Engineer: The target is a DUF2249 domain-containing protein from Actinomycetota, possibly just one domain of it: MNQPVEILPTAPQPAEPAGHACGCGGHDDADPVLDVRTIPHAIRHATVFGAFDAIAPGGSLVIVAPHAPRPLLAQLAERAPVDVEYLVEGPDAWHVRITRRTVD

The starting binder is an antibody Fv: VH: QVQLQESGPGLVKPSETLSVTCTVSGGIGGIRSYHWGWIRQPPGKGLEWIGSINYELITYYNPSLKSRVTISVDTSKNQFSLKLSSVTAADTAVYYCARLERRITLGPDPLRSLTITHWGQGTLVTVSS VL: DIQMTQSPSTLSASVGDSVTITCRASQSIYSALAWYQQKPGKAPKLLIYKASTLQSGVPSRFSGSGSGTEFTLTISSLQPDDFATYYCQQETYRPYTFGQGTKLEIK

Here is the predicted structure of the unmutated complex.
């Protein structure tokens, strides 16, 4: 799995897309999870961008990464305002929930 | 599901050192996967943030207590601890350990925060005098 | 230190009512504010963070709003289980100070 660098020391949980009644208490369990540790480095950021772009405003995506994914988070923030929750902060796997803000 | 449990002597004499240990069980990851904190509540009163320690073992303390407080981690026992030296009756309180989660907003209005997502049950420590 | 002032200190209401608790900061904390519920003899429980985001597992009758210096927690359609003390906490500037609490008593 590929490493990039980090901007933030730190991480979890999956999201569920719209159309699901919010009885799922832990949105964490419902959020889609993308384990980027298995994605070749050359396509890792593009794969995450594609997944992120599919998330509706207010929705969330959980990334599982080998290191704190700071460069990736900075690039996602350029595409849309995001909230980031560090759910697990390593040392072996970083679980980071990224929520696309509904904004305004 | 993570569980936090405080333990330690419930009675401490004035001028001595108060010590409370938090044992962490359950949950994903280990003690080095999170930020941890201590909060206290005098009986019948409000809550006071004492300090925190992150996964790199960097500590942040409430300035009002800074010279008297130490927070440390024992990774092998899955524990973290609070020591508060030179106690007086004013230090009588319920002491809570906590798991903290870092939250960040990125974009035009950036914001960083450290939210208490899980609390221990609390343990009363009385400073007799 | 940022002073956090809650009002009212005590609030009485009936099951089914809606109530609002206010928290005011002595300077802007932007939106980094959390609300906690504490029942007698128990630890606090997180309800809302970032002023308006509901913590997982918290009923949707709880909501929060505000930014800057003034924040509210609203509980619609009160249930018996909502009888507790509520605290706000700012998370912008260390030390992360709490309000003095609001006790919600059912009548």
């Amino acid at each position: 799995m590929n490493q990039p660098v980090e901007i933030l020391p730190t991480a979890p949980q999956p999201a569920e897309p719209a159309g699901h009644a919010c009885g799922c208490g832990g949105h964490d369990d419902a959020d889609p999870v993308l384990d980027v540790r298995t994605i070749p480095h050359a396509i890792r950021h593009a794969t995450v961008f594609g997944a992120f772009d599919a998330i509706a405003p207010g929705g969330s995506l959980v990334i599982v990464a080998p290191h704190a994914p700071r460069p990736l988070l900075a690039q996602l923030a350029e595409r849309a305002p995001v909230d980031v929750e560090y759910l697990v902060e390593g040392p072996d796997a970083w679980h980071v929930r990224i929520t696309r803000r509904t904004v305004d | 599901q993570v569980q936090l449990q405080e333990s330690g002597p419930g009675l401490v004499k004035p001028s001595e050192t108060l010590s409370v240990t938090c044992t962490v069980s359950g949950g994903i990851g280990g003690i080095r996967s999170y930020h941890w904190g201590w909060i206290r509540q005098p009986p019948g009163k409000g809550l006071e943030w004492i300090g925190s320690i992150n996964y790199e073992l960097i500590t942040y303390y409430n300035p009002s207590l800074k010279s008297r407080v130490t927070i440390s981690v024992d990774t092998s026992k899955n524990q973290f601890s609070l020591k508060l030296s030179s106690v007086t009756a004013a230090d009588t309180a319920v002491y809570y350990c906590a798991r903290l989660e870092r939250r960040i907003t990125l974009g035009p209005d950036p914001l960083r925060s450290l939210t208490i997502t899980h609390w221990g049950q609390g343990t009363l420590v009385t400073v007799s005098s | 230190d940022i002073q956090m002032t809650q009002s009212p200190s005590t609030l009485s209401a009936s099951v089914g009512d809606s109530v609002t608790i206010t928290c005011r900061a002595s300077q802007s904390i932007y939106s980094a504010l959390a609300w906690y519920q504490q029942k007698p003899g128990k630890a606090p429980k997180l309800l809302i963070y970032k002023a308006s985001t509901l913590q997982s597992g918290v009923p949707s009758r709880f909501s929060g709003s505000g930014s800057g210096t003034e924040f509210t927690l609203t509980i619609s359609s009160l249930q018996p289980d909502d009888f507790a003390t509520y605290y706000c906490q700012q998370e912008t500037y260390r030390p992360y100070t709490f309000g003095q609490g609001t006790k919600l008593e059912i009548k």

How does it sit?

Analyst: Every structure and outcome here is a computer prediction, and none is measured in an assay. I mark binder residues HC for heavy chain and LC for light, numbered sequentially along each chain rather than by an antibody scheme.

CDR-H3 runs along the target strand from V82 to Y86, pairing backbone to backbone through HC R102, I104 and L106. That strand is acidic: HC R103 forms a salt bridge with target E85, HC R102 with E89, and LC K50 with D83. CDR-H1 covers target V88 to G90, and CDR-H2 reaches target W94.

Engineer: The first trial is HC L106->P. The leucine nestles against target L73, A77 and V82, and pairs with the V82 backbone.

Analyst: It comes out behind in the prediction, and the binder has no reliable placement. Proline lacks a backbone NH and leucine's reach, so it probably disrupts both the pairing and the hydrophobic contact.

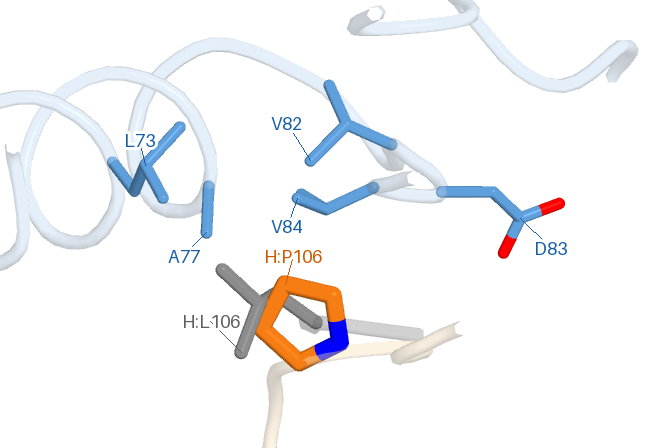
HC L106->P near target L73, A77 and V82, with the old side chain gray, the new one orange and the target's residues blue. These views use one predicted model apiece and draw its polar contacts as dashes; some don't hold up in repeat predictions, and the text doesn't count them.

Engineer: What about HC Y55->H in CDR-H2? The tyrosine rests against target W94.

Analyst: That is predicted to bind more tightly, and it becomes the baseline. Histidine keeps the W94 contact, and also touches and hydrogen-bonds to target E89. A compact, polar ring seems to suit a spot between a tryptophan and a carboxylate.

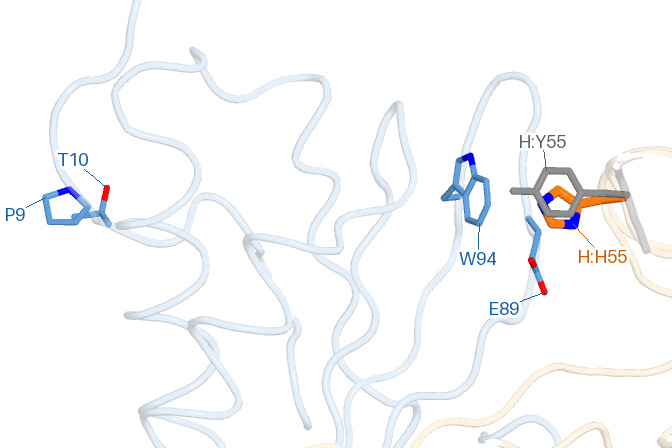
HC Y55->H with target E89 and W94.

Engineer: Next is LC S56->T. The serine bonds to the target G26 backbone in the starting design, but has no lasting contact in the baseline.

Analyst: The edit is predicted to be neutral, so serine stays. Threonine finds no stable partner either, which likely leaves its extra methyl with little to do.

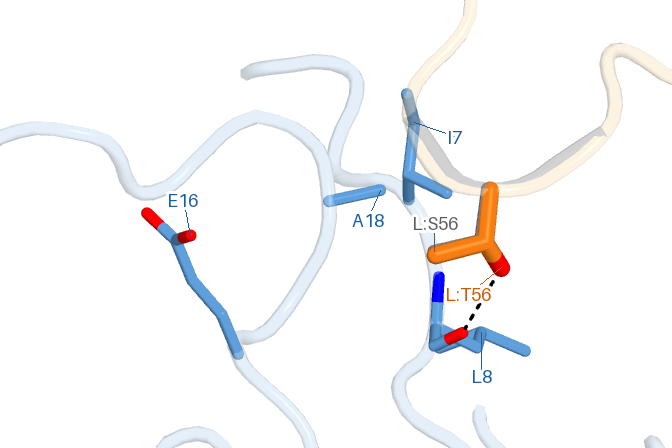
LC S56->T with target I7, L8, E16 and A18, the old binder superimposed on the new pose.

Engineer: Take HC I104->L with HC T105->S. The isoleucine pairs with the target V84 backbone and touches Y86. The threonine hydrogen-bonds to target D83 and touches R101.

Analyst: The pair comes out ahead in the prediction, and both edits enter the baseline. Leucine keeps the old contacts and adds packing against V84, while serine keeps the D83 bond but leaves R101. The backbones of HC L106 and P108 now bond to target R101, though LC Y49 loses a bond to target E85. The loop may settle better, but neither edit can be credited alone.

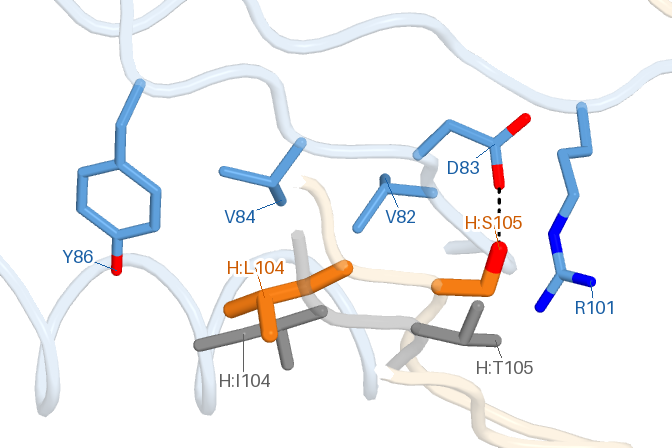
HC I104->L and T105->S with target D83, V84, Y86 and R101.

Engineer: How does HC S33->N fare? The serine pairs with the target E89 backbone and bonds to the backbone of G90.

Analyst: It is predicted to bind much more weakly. Asparagine retains those bonds and touches target V88, but HC I28 loses its own V88 contact. The larger side chain may crowd CDR-H1.

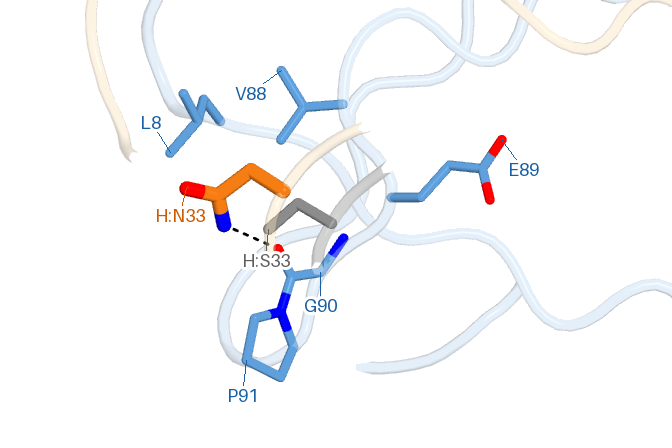
HC S33->N with target V88, E89 and G90.

Engineer: Consider HC R102->F. The arginine pairs with and lies against target Y86 and forms a salt bridge with E89, though it is also near the positive target R70.

Analyst: This falls far behind in the prediction, with no dependable binding arrangement. A phenyl ring cannot complement E89, and its rigid bulk may fit poorly.

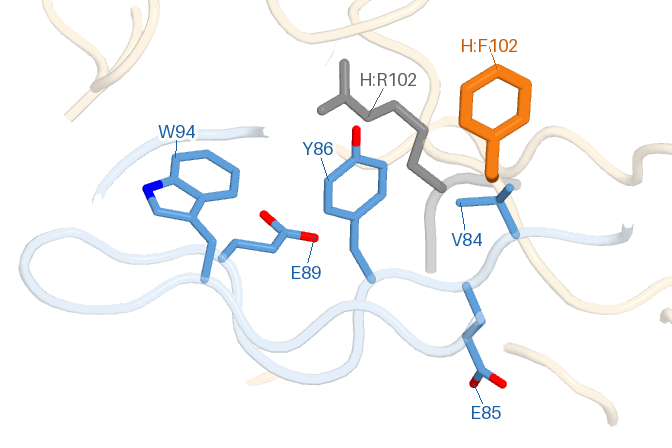
HC R102->F with target Y86, E89 and W94.

Engineer: Suppose that arginine changes as HC R102->E, along with HC G107->M. The glycine only grazes target A77 and R101.

Analyst: The combination is predicted to be strongly deleterious. Glutamate keeps the Y86 contacts but puts a negative charge beside target E89. Methionine touches A77 and bonds to R101 through its backbone, while HC P108 loses target P81 and R101. Repulsion is a plausible cause, though the shifted loop contacts could matter too.

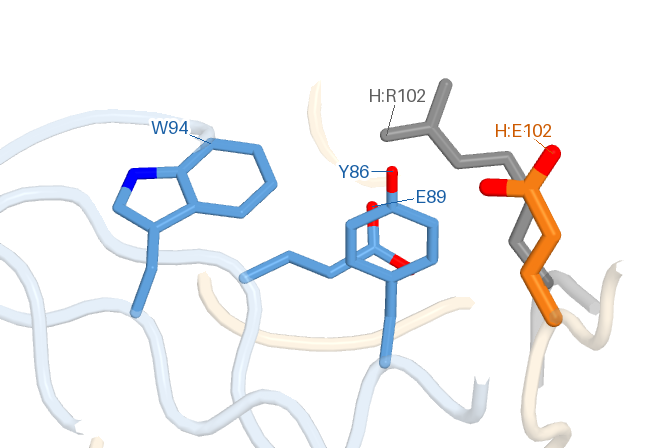
HC R102->E with target Y86, E89 and W94.

Engineer: And HC H55->A with HC R102->G? The histidine lies against target E89 and W94, and the arginine engages Y86 and E89.

Analyst: Weaker binding is predicted. Alanine hardly reaches E89, and glycine keeps only the backbone pairing with Y86. Both edits strip side-chain contacts from the same patch, which probably explains the loss, though their shares are unclear.

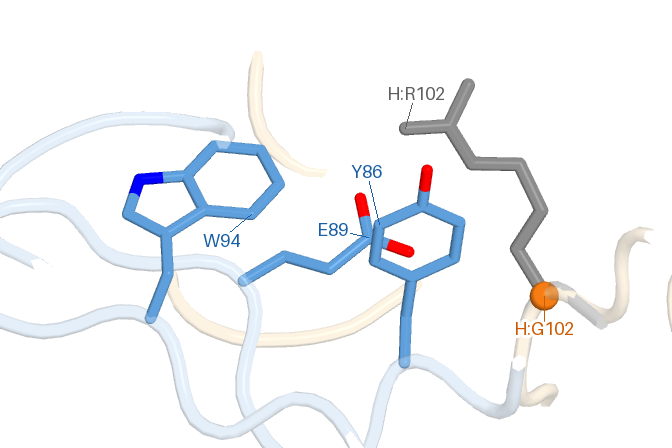
HC R102->G with target Y86, E89 and W94.

Engineer: Now HC P108->G. The proline touches target P81, and its backbone bonds to target R101.

Analyst: The prediction is essentially unchanged, and proline stays. Glycine merely brushes R101, so the proline's contacts seem to contribute little.

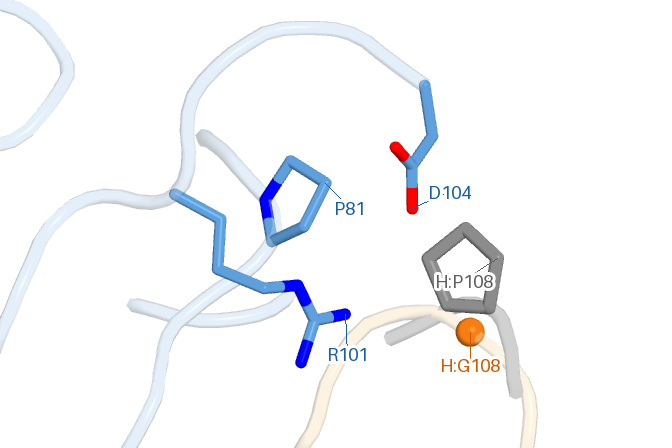
HC P108->G with target P81 and R101.

Engineer: What does HC S33->L do, in place of the serine bonded to target E89 and G90?

Analyst: It is predicted to be severely deleterious, and the binder's position becomes uncertain. Polar asparagine and nonpolar leucine both fare badly, which suggests limited room here.

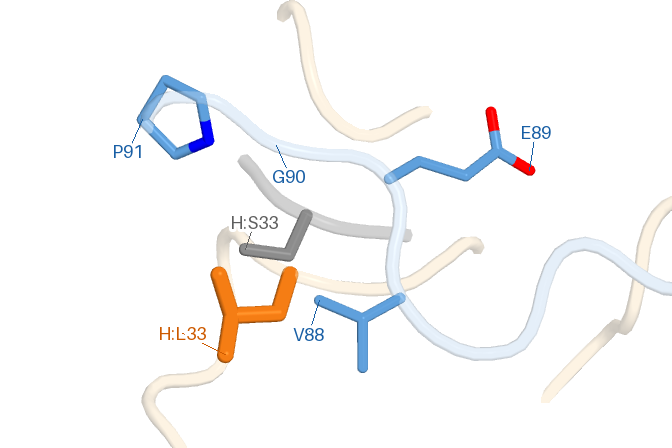
HC S33->L with target V88, E89 and G90.

Engineer: Then there is HC L106->G with HC G107->V. In the baseline, the leucine contacts target L73, A77, V82 and V84, with backbone bonds to V82 and R101. The glycine skims A77 and R101.

Analyst: They come out far behind in the prediction. HC G106 keeps only the V82 pairing, and valine makes no lasting contact. HC I28 and Y34 also lose target V88, and HC P108 loses P81. Vacating the hydrophobic patch is a likely cause, although valine may also strain the loop.

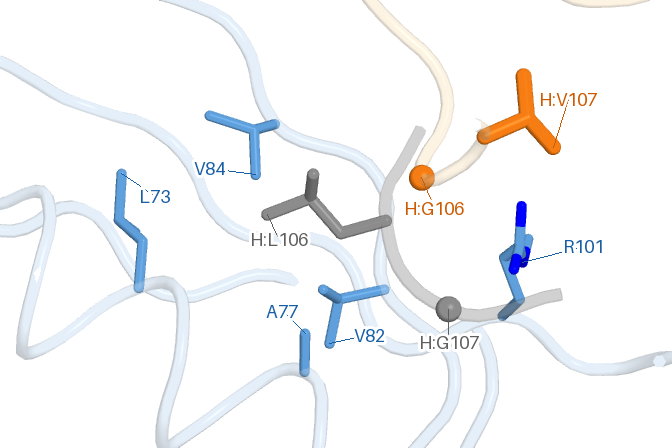
HC L106->G and G107->V with target L73, A77, V82, V84 and R101.

Engineer: How about HC Y34->F with HC L106->A? The tyrosine leans on target V88, and the leucine covers that hydrophobic patch.

Analyst: Much weaker binding is predicted. The pose shifts, with LC Y49 and K50 now lying against target E85 and D83. Phenylalanine still touches V88, whereas alanine keeps only the backbone bonds. That points toward the lost leucine, without excluding a role for the tyrosine hydroxyl.

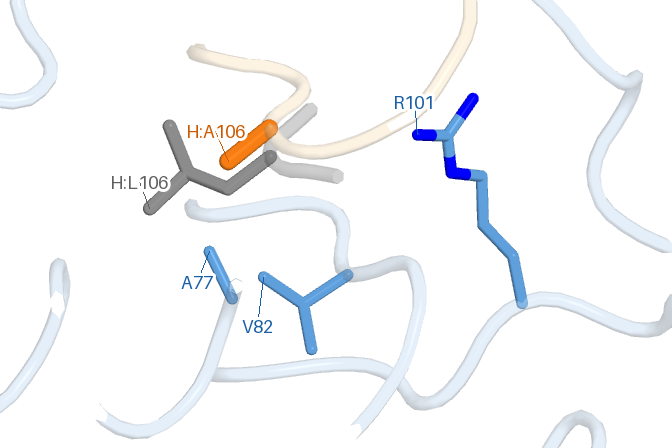
HC L106->A with target A77, V82 and R101, the old binder superimposed on the new pose.

Engineer: Another trial joins HC L106->S, at the same patch, with LC S56->G, where the serine has no stable partner.

Analyst: It lands behind the baseline in the prediction, and the pose moves again. HC S106 keeps the backbone bonds and adds a side-chain bond to the V82 backbone, while LC G56 has no lasting contact. The added bond apparently cannot replace leucine's hydrophobic packing, though the edits are not separated.

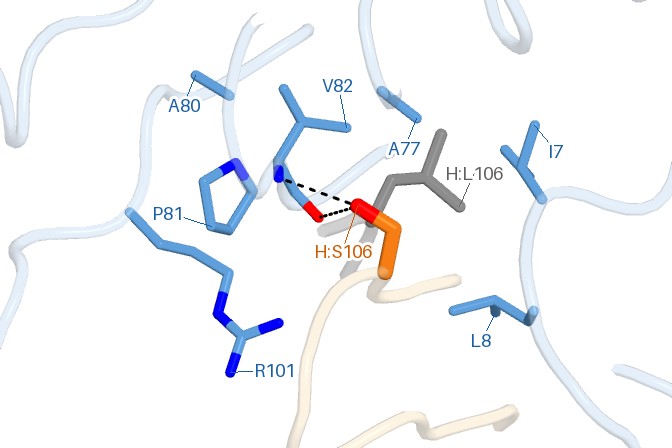
HC L106->S with target A77, V82 and R101, the old binder superimposed on the new pose.

Engineer: What of HC L104->F with HC G107->D? The leucine pairs with target V84 and touches V84 and Y86. The glycine lightly meets A77 and R101.

Analyst: Together they are predicted to be highly deleterious. Phenylalanine keeps leucine's contacts, and the aspartate backbone bonds to target R101. However, HC R102 loses its salt bridge to target E89, HC Y34 trades target V88 for a bond to the L87 backbone, and HC R112 nears the like-charged target R70. Either added bulk or lost glycine flexibility could be distorting the interface.

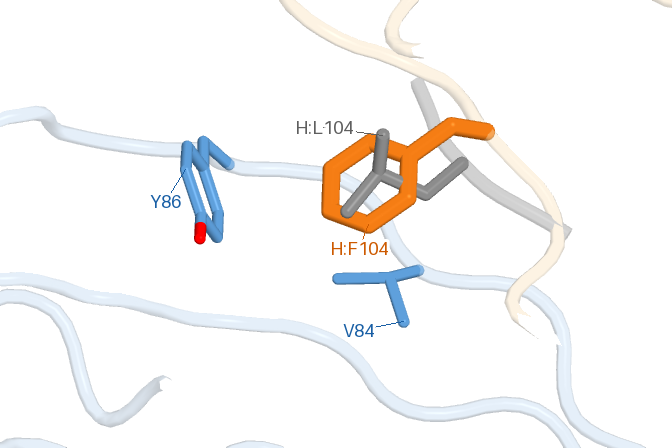
HC L104->F with target V84 and Y86.

Engineer: Next, HC Y34->K replaces the ring that rests on target V88.

Analyst: The design drops far behind in the prediction and has no well-defined docking position. A flexible, charged lysine is probably a poor cover for valine, and the ring may also support CDR-H1.

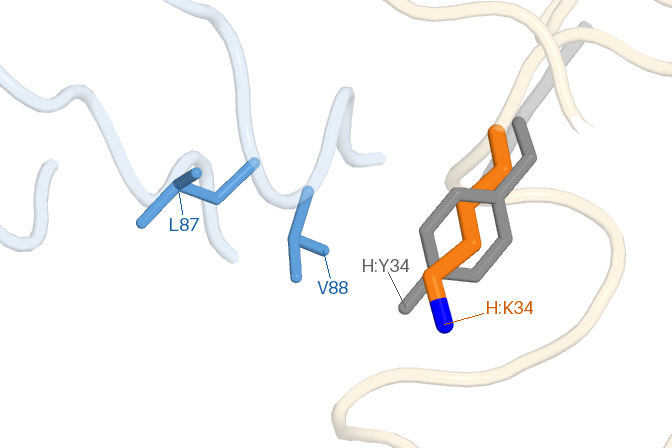
HC Y34->K with target L87 and V88.

Engineer: And HC L104->V, where the leucine contacts target V84 and Y86?

Analyst: It is predicted to be beneficial, and valine joins the baseline. Only the backbone pairing with V84 remains, so the contacts do not explain the gain. Perhaps a small residue that favors strand geometry lets the backbones pair more comfortably.

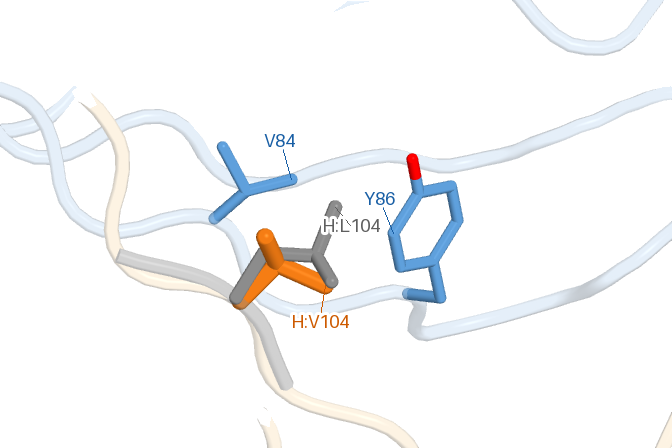
HC L104->V with target V84 and Y86.

Engineer: Take HC S33->N with HC P108->L. The serine bonds to target E89 and G90, and the proline meets P81 and R101.

Analyst: This is predicted to bind far more weakly. Leucine preserves the proline's contacts. Asparagine keeps the serine's bonds and again touches target V88 as HC I28 loses it. It causes a large predicted loss on its own, so it is the likelier cause here.

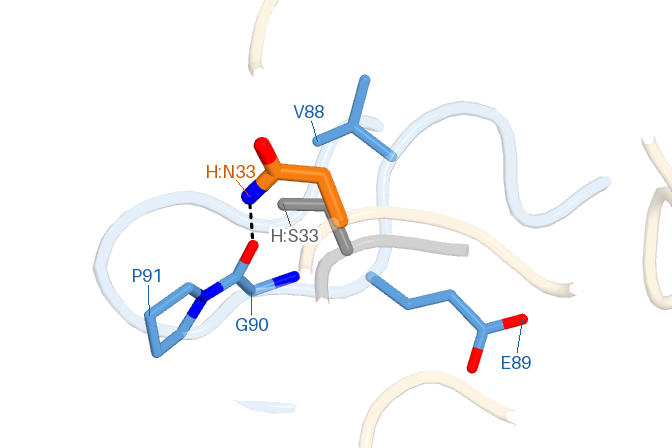
HC S33->N with target V88, E89 and G90.

Engineer: What happens with HC E101->R and LC T53->S? The glutamate sits near the like-charged target E85, and the threonine has no lasting contact.

Analyst: Tighter binding is predicted, and both edits are carried forward. Arginine forms a salt bridge with target E85 and lies against E85 and L87, despite the nearby positive target R97. HC L106 regains a contact with target V84, and LC S53 has no stable partner. Turning repulsion into attraction is the likely reason, although the arginine is not tested alone.

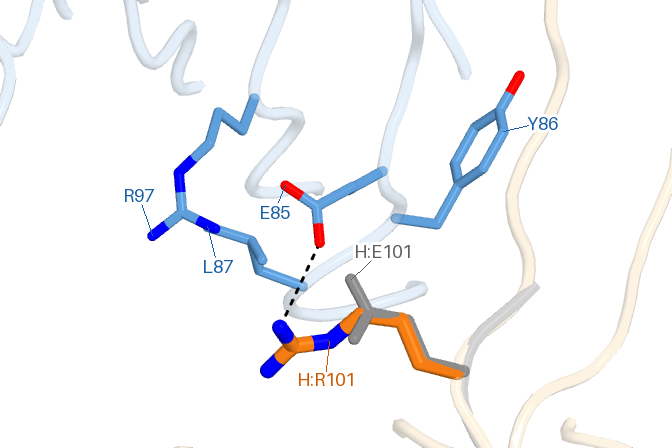
HC E101->R with target E85, L87 and R97, the old binder superimposed on the new pose.

Engineer: Which design is best overall?

Analyst: That last baseline, which comes out far ahead of the start in the prediction, with a confidently modelled interface. It carries HC Y55->H, E101->R, I104->V and T105->S, plus LC T53->S: VH: QVQLQESGPGLVKPSETLSVTCTVSGGIGGIRSYHWGWIRQPPGKGLEWIGSINHELITYYNPSLKSRVTISVDTSKNQFSLKLSSVTAADTAVYYCARLRRRVSLGPDPLRSLTITHWGQGTLVTVSS VL: DIQMTQSPSTLSASVGDSVTITCRASQSIYSALAWYQQKPGKAPKLLIYKASSLQSGVPSRFSGSGSGTEFTLTISSLQPDDFATYYCQQETYRPYTFGQGTKLEIK

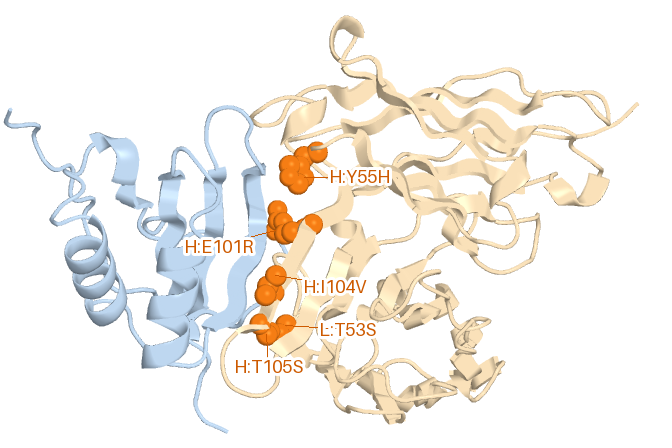
The final complex, with the target pale blue, the binder pale orange and side chains that differ from the start as orange spheres.

Engineer: So what does this target want from a binder?

Analyst: The predictions favor a CDR-H3 that pairs with the target backbone from V82 to Y86 and meets the nearby acids with positive charge: arginines at HC 101 and 103 for E85, arginine at HC 102 for E89, and LC K50 for D83. They favor a compact valine at HC 104, a small hydroxyl residue at HC 105 for D83, and leucine at HC 106 to cover target L73, A77, V82 and V84. Further along, they favor a small serine at HC 33, an aromatic ring at HC 34 over target V88, and histidine at HC 55 between target E89 and W94. HC 108 and LC 56 appear more tolerant.

They disfavor larger residues at HC 33, lysine at HC 34, losing the arginine at HC 102, negative charge facing target E85 or E89, and proline or small residues at HC 106. Glycine is the safer choice at HC 107, though it is only ever replaced alongside other edits.